User: The target is a HEPN domain-containing protein from a Candidatus Bathyarchaeota archaeon. What is its binding site like?

Target sequence: MSNDKIVIKTKHGELSLEQLAEAQHGMAHLMKEVGERYHVLYYAARALNWKLAQYQLNQVIALFRIGATLRPKFTEDLNGFIKMHFHPMSEAIRAQDFTKNMDTPSSISCSQKTHPRCTT

Starting minibinder, 75 residues: SPSLLKLLAFHRVFYPLTRARFTNARLERRDLRSEIDRTGESPEVKKALKSAVKLFIRIFFGDDDDDFDDDFDDD

Here is the predicted structure of the unmutated complex.
């Protein structure tokens, strides 16, 4: 038992390596949807449609959280990715939406350029 | 902001993954790393992009992730 089969405890019980392979198949599907939604997120941001961008990022985050549940081995890595990258991105989108609502629809301000040559 | 630049840059690694034919995770990882190196992104953003690719490939193709080549070059 312990040597023939590696099992992983999850919130919903134990998973064998075979069950993890089956869940990984579902993870691949989830990540394809992540990519599709990120594609919409990218173009929404390019179009200054910050509400759509925020919606799609929230969906990407939700898909990451589902993945963190399906693969307990990667729960900390996926949650860490959300904290390190997606939460700050969500804050940046909110800041862009705020700036757009201030009647400055120009997509560029000096504080939002990270290139060394921001001269305002 | 740095986060907005990263948001836009991450499209490069997320979009190809959705269209990648996952016949060989190592090959897909190499292609994406090479593409990241060709961008004009800052070194810090490039590093974040590469870490994301490595993590996602490991998650989706765990059997290929046991191939130590991933750990060879990242730091």
């Amino acid at each position: 038992m312990s040597n023939d089969k590696i099992v992983i405890k999850t919130k919903h019980g134990e998973l064998s390596l075979e069950q993890l392979a089956e869940a990984q198949h579902g993870m691949a599907h989830l990540m394809k949807e992540v990519g599709e939604r990120y594609h919409v997120l990218y173009y929404a941001a390019r179009a200054l449609n910050w509400k759509l961008a925020q919606y799609q990022l929230n969906q990407v985050i939700a898909l990451f959280r589902i993945g963190a549940t399906l693969r307990p081995k990667f729960t900390e890595d996926l949650n860490g990715f959300i904290k390190m990258h997606f939460h700050p991105m969500s804050e940046a989108i909110r800041a862009q939406d705020f700036t757009k609502n201030m009647d400055t629809p120009s997509s560029i301000s000096c504080s939002q350029k990270t290139h060394p040559r921001c001269t305002t | 902001s740095p986060s907005l630049l990263k948001l836009l840059a991450f499209h490069r690694v997320f979009y190809p993954l959705t269209r990648a034919r996952f016949t060989n995770a190592r090959l897909e990882r190499r292609d994406l790393r090479s593409e990241i190196d060709r961008t004009g992104e800052s070194p810090e953003v490039k590093k974040a992009l590469k870490s994301a690719v490595k993590l996602f490939i490991r998650i989706f193709f765990g059997d290929d992730d046991d191939d130590f080549d991933d750990d060879f070059d990242d730091d």

Expert: The site is helical, with aromatic and nonpolar target residues such as Met31, Tyr38, Phe81 and Met89 alongside polar ones such as His39, Asp77 and His85. The binder meets it with helices 1 and 3. All structures and outcomes here are computed, and none has been measured experimentally.

User: What does T18S+F60K do to the binder in the first round?

Expert: Thr18 in helix 1 touches the target's Lys32 and Gly35, and Phe60 in helix 3 its Ala28 and Met31. The pair is predicted to strengthen binding and becomes the working design. Both replacements keep those partners, and binder Asp64 gains a salt bridge to target Lys73. Polar side chains may suit these spots, though neither edit can be credited alone.

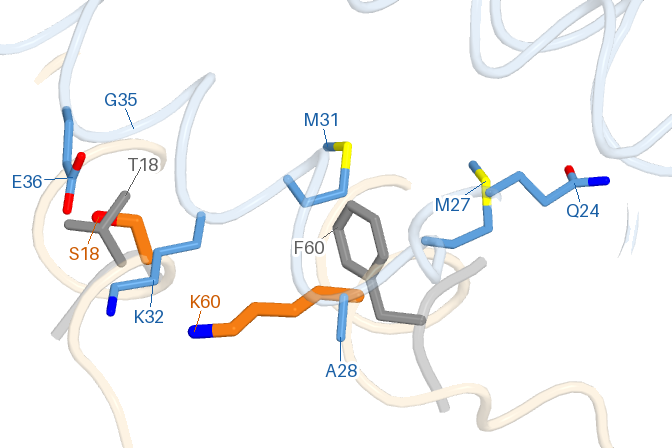
T18S+F60K near target Ala28, Met31, Lys32 and Gly35, with old side chains gray, new ones orange and target residues blue. Throughout, dashed lines are the polar contacts of just the one model drawn; the text follows the consensus of the predictions, so the two can differ.

User: What about L7F+F14L?

Expert: Both lie in helix 1: Leu7 rests against target Leu41, Met89 and Ile93, and Phe14 against target Tyr38, Phe81 and Phe86. Predicted binding is about unchanged, so the working design stays. Phe7 shifts toward target His85 and Pro88, while Leu14 touches target Val34 and Tyr38. New nonpolar contacts may offset those lost.

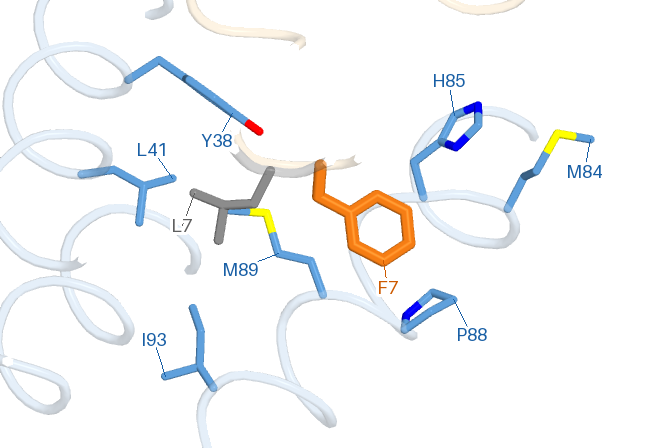
L7F among target Tyr38, Leu41, His85, Pro88 and Met89.

User: And H11N+I59Y?

Expert: His11 in helix 1 hydrogen-bonds to target His39, and Ile59 in helix 3 nestles among target Met27, Met31, Phe74 and Leu78. These edits are predicted to weaken binding and are dropped. Asn11 loses target His39, while Tyr59 adds a hydrogen bond to target Asp77. The shorter asparagine or the bulkier tyrosine could be responsible.

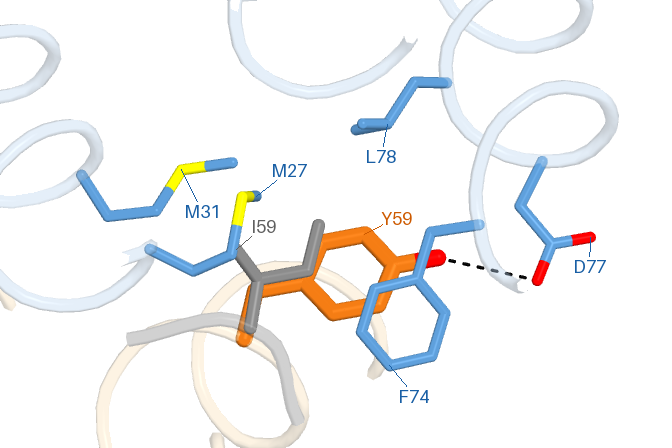
I59Y with target Met27, Met31, Phe74, Asp77 and Leu78.

User: How does Y15L+A48S fare?

Expert: Tyr15 in helix 1 leans on target His39, and Ala48 in helix 3 grazes target His85. Modelled binding holds level, and neither edit is kept. Leu15 and Ser48 only brush those histidines, suggesting that the tyrosine ring is dispensable.

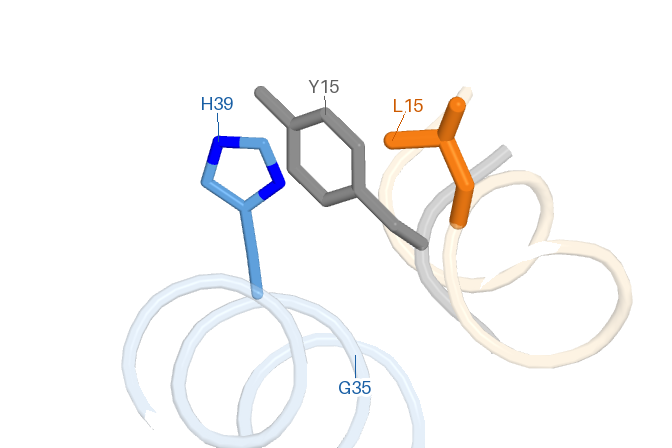
Y15L beside target Gly35 and His39.

User: What happens with S18R+I59V?

Expert: Binder Ser18 touches target Lys32 and Gly35, while Ile59 occupies its nonpolar patch. The prediction is essentially the same binding, so the working design stands. Arg18 forms a salt bridge with target Glu36, but the smaller Val59 no longer reaches target Leu78. A gain and a loss may cancel.

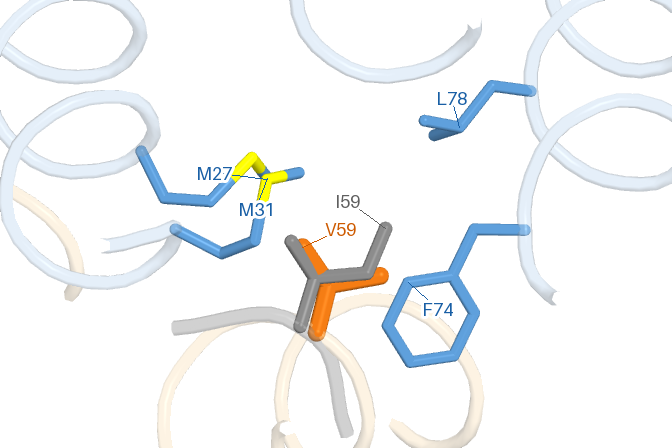
I59V with target Met27, Met31, Phe74 and Leu78.

User: And S3E+A48Y?

Expert: Ser3, early in helix 1, contacts target Pro88 and Met89; Ala48 skims target His85. This round is predicted to weaken binding greatly and is discarded. Glu3 adds target Ala92, and Tyr48 presses on target Phe81, His85 and Met89. Binder Lys6 loses its hydrogen bond to that histidine, so the tyrosine may be crowding helix 1.

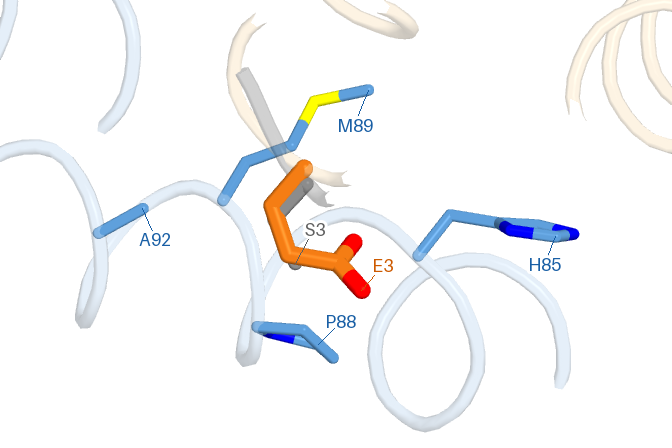
S3E near target His85, Pro88, Met89 and Ala92.

User: What does F14K+L55Y do?

Expert: Binder Phe14 sits in the target's aromatic cluster of Tyr38, Phe81 and Phe86, and Leu55 in helix 3 meets target Leu78 and Phe81. Much weaker binding is predicted, and the pair is rejected. No reliable arrangement of the complex emerges, so there are no contacts to interpret. Burying a charge or adding bulk could each be costly.

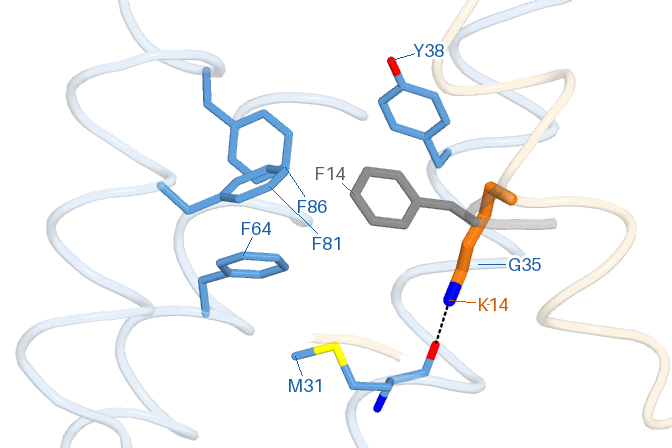
F14K with target Tyr38, Phe64, Phe81 and Phe86.

User: How about Y15G+I59V?

Expert: Tyr15 lies against target His39, and Ile59 against target Met27, Met31, Phe74 and Leu78. Predicted binding weakens sharply, so both are retained as they were. Gly15 has no lasting contact, Val59 loses target Leu78, and binder His11 loses its hydrogen bond. Since Val59 is tolerated alongside Arg18, suspicion falls on glycine, which tends to destabilize helices.

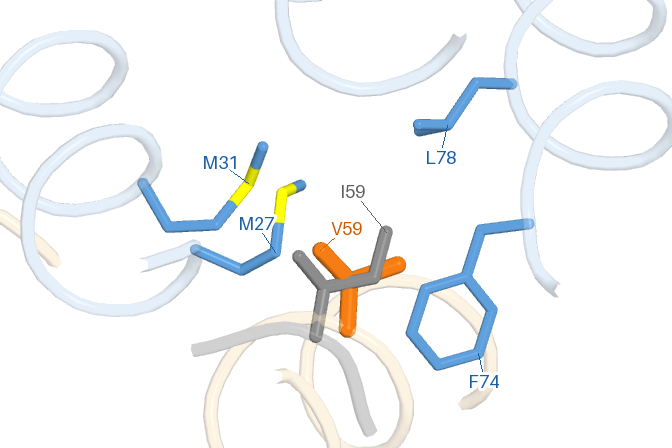
I59V beside target Met27, Met31, Phe74 and Leu78.

User: And F14Y+S18D?

Expert: Phe14 contacts the target's aromatic cluster, and Ser18 its Lys32 and Gly35. The edits are predicted to weaken binding severely and are set aside. Tyr14 leaves the cluster and hydrogen-bonds to the backbone of target Met31 and Gly35, while Asp18 has no stable partner. The hydroxyl may redirect the ring, and target Glu36 may repel the aspartate.

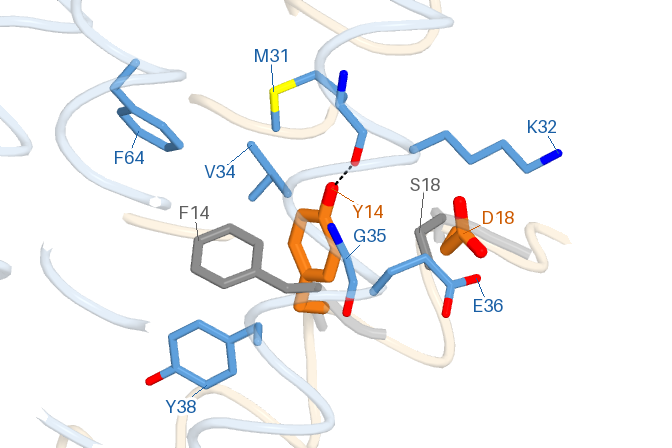
F14Y+S18D near target Met31, Lys32, Gly35, Glu36 and Tyr38.

User: What comes of A52V+D64Y?

Expert: Ala52 in helix 3 touches target Phe81, and Asp64, in a binder loop, pairs with target Lys73. Binding is expected to weaken, leaving the working design as it is. Val52 keeps its partner, but Tyr64 finds no lasting contact. The lost salt bridge or crowding by valine might explain it.

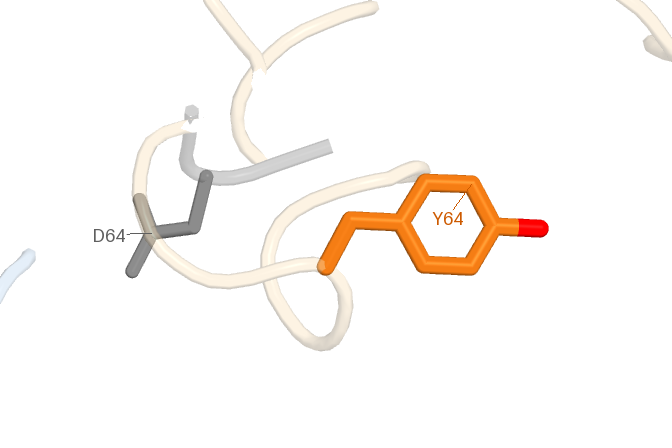
D64Y, with the old binder laid onto the new pose and no target residue close enough to draw.

User: What about S3I+F14Q?

Expert: Ser3 meets target Pro88 and Met89, and Phe14 the target's aromatic cluster. A large loss of binding is predicted, and neither edit carries forward. Ile3 trades target Pro88 for Ala92. Gln14 keeps target Tyr38 but loses Phe81 and Phe86, plausibly because a polar amide suits those rings poorly.

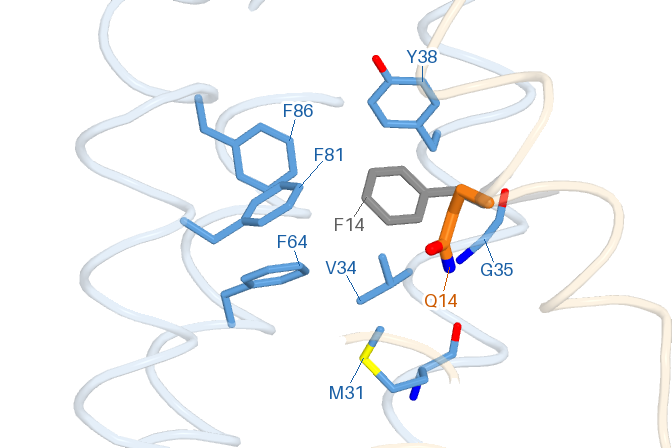
F14Q among target Val34, Gly35, Tyr38, Phe81 and Phe86.

User: And S1I+A48Y?

Expert: Ser1, at the binder's tip, just reaches target Ala92, as Ala48 does target His85. This pair is predicted to weaken binding greatly and is dropped. Ile1 holds no contact, while Tyr48 settles on target His85 and binder Lys6 loses it. That loss accompanies both rounds with Tyr48, suggesting there is little room for a large ring.

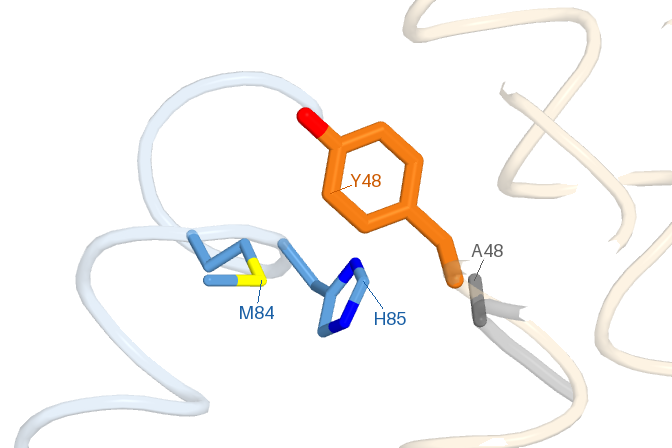
A48Y beside target Met84 and His85.

User: How does L7A+F14L turn out?

Expert: Leu7 touches target Leu41, Met89 and Ile93, and Phe14 the target's aromatic cluster. Modelled binding weakens, so the edits are discarded. Ala7 keeps a backbone hydrogen bond to target Tyr38 but loses Leu41 and Ile93; Leu14 touches only that tyrosine. Because Leu14 is tolerated with Phe7, bulk at position 7 appears to matter.

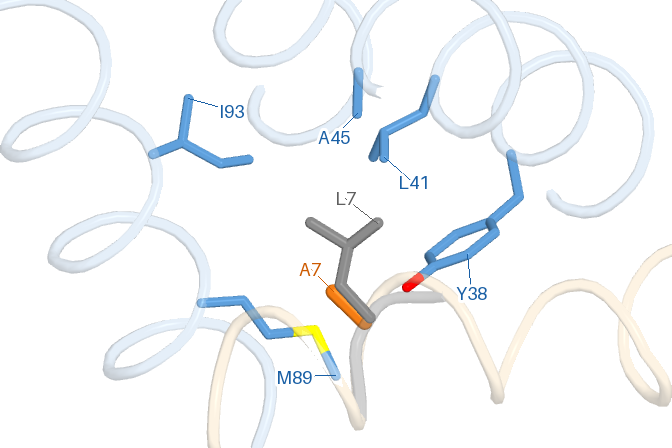
L7A with target Tyr38, Leu41, Met89 and Ile93.

User: What does Y15L+K60R do?

Expert: Tyr15 contacts target His39, and Lys60 target Ala28 and Met31. No real change in binding is predicted, and the working design remains. Leu15 grazes the histidine, and Arg60 keeps only target Ala28. Leucine probably preserves the helix, while arginine resembles lysine in reach and charge.

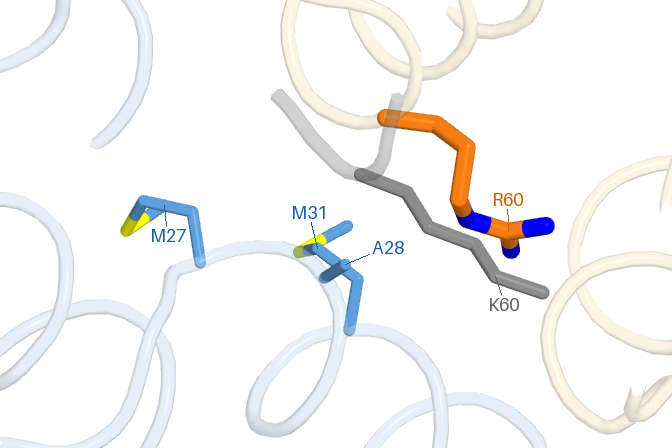
K60R near target Met27, Ala28 and Met31.

User: And F10L+F56A?

Expert: Phe10 in helix 1 lies among target Tyr38, Phe81, His85 and Met89, and Phe56 in helix 3 rests on target Met31. Together the edits are predicted to weaken binding and are not kept. Leu10 loses target His85, and Ala56 scarcely reaches target Met31. Either smaller side chain could leave a gap.

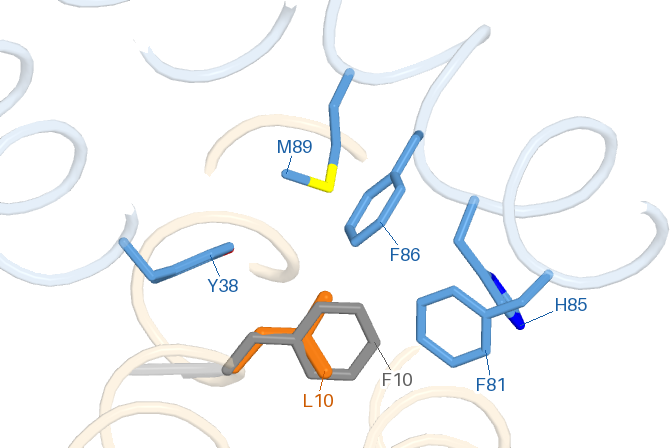
F10L among target Tyr38, Phe81, His85 and Met89.

User: What about K6R+D66R?

Expert: Lys6 in helix 1 hydrogen-bonds to target His85, while binder loop residue Asp66 has no regular partner. Computed binding stays about the same, as does the working design's sequence, which takes neither edit. Arg6 adds a hydrogen bond to the backbone of target Met84, and Arg66 remains free. Binder Asp64 loses its salt bridge, perhaps offsetting the gain.

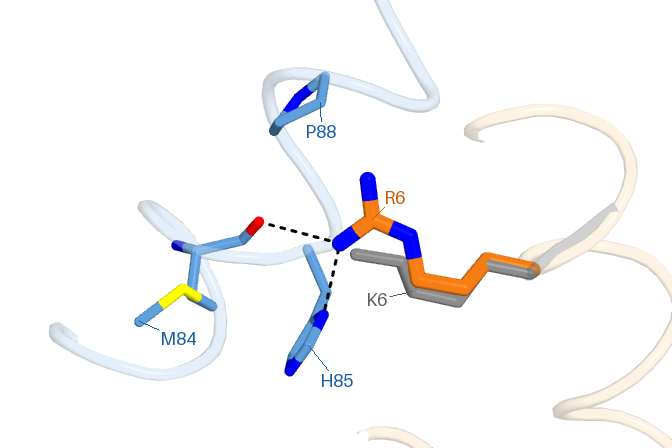
K6R beside target Met84, His85 and Pro88.

User: How does L55M+D63V fare?

Expert: Leu55 touches target Leu78 and Phe81; Asp63, in a binder loop, makes no lasting contact. The pair is predicted to strengthen binding and joins the working design. Met55 contacts target Phe64 and Phe81, while Val63 stays unengaged. Flexible methionine may fit these rings better, though removing a charge from the acidic tail could also contribute.

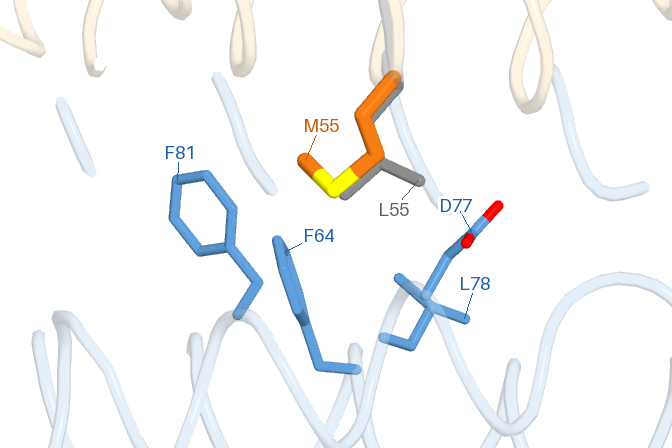
L55M with target Phe64, Asp77, Leu78 and Phe81.

User: And M55L+F56A?

Expert: Met55 lies against target Phe64 and Phe81, and Phe56 against target Met31. Weaker binding is predicted, so neither edit is adopted. Leu55 meets target Asp77, Leu78 and Phe81, and Ala56 only brushes target Met31. Both rounds with Ala56 lose ground, hinting that the ring matters, but neither isolates it.

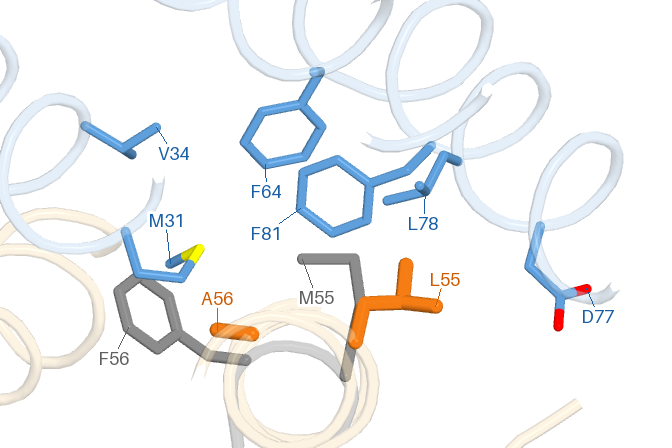
M55L+F56A near target Met31, Phe64, Asp77, Leu78 and Phe81.

User: Which design is best overall?

Expert: The one carrying T18S+L55M+F60K+D63V. It is predicted to bind far more strongly than the start, with a confidently modelled interface.

Final sequence: SPSLLKLLAFHRVFYPLSRARFTNARLERRDLRSEIDRTGESPEVKKALKSAVKMFIRIKFGVDDDDFDDDFDDD

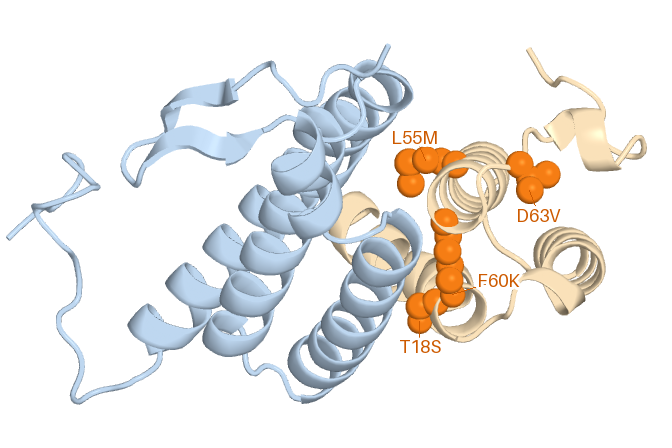
The whole final complex, with the target pale blue, the binder pale orange and side chains that differ from the start as orange spheres.

User: What does this target want from a binder?

Expert: The predictions favor a nonpolar core supported by hydrogen bonds, although paired edits make each position's role an inference. On binder helix 1, that means a bulky nonpolar residue at 7, Phe10 and Phe14 against the target's aromatic rings, lysine or arginine at 6 for target His85, and His11 for target His39.

On helix 3, they favor Met55 against target Phe64 and Phe81, Phe56 on target Met31, a branched nonpolar residue at 59, and small residues at 48 and 52. Binder position 60 accepts lysine or arginine, 18 serine or arginine, and 15 tyrosine or leucine.

The predictions disfavor polar or charged groups at 14, even tyrosine's hydroxyl, along with glycine at 15, a large ring at 48, and alanine at 7 or 56.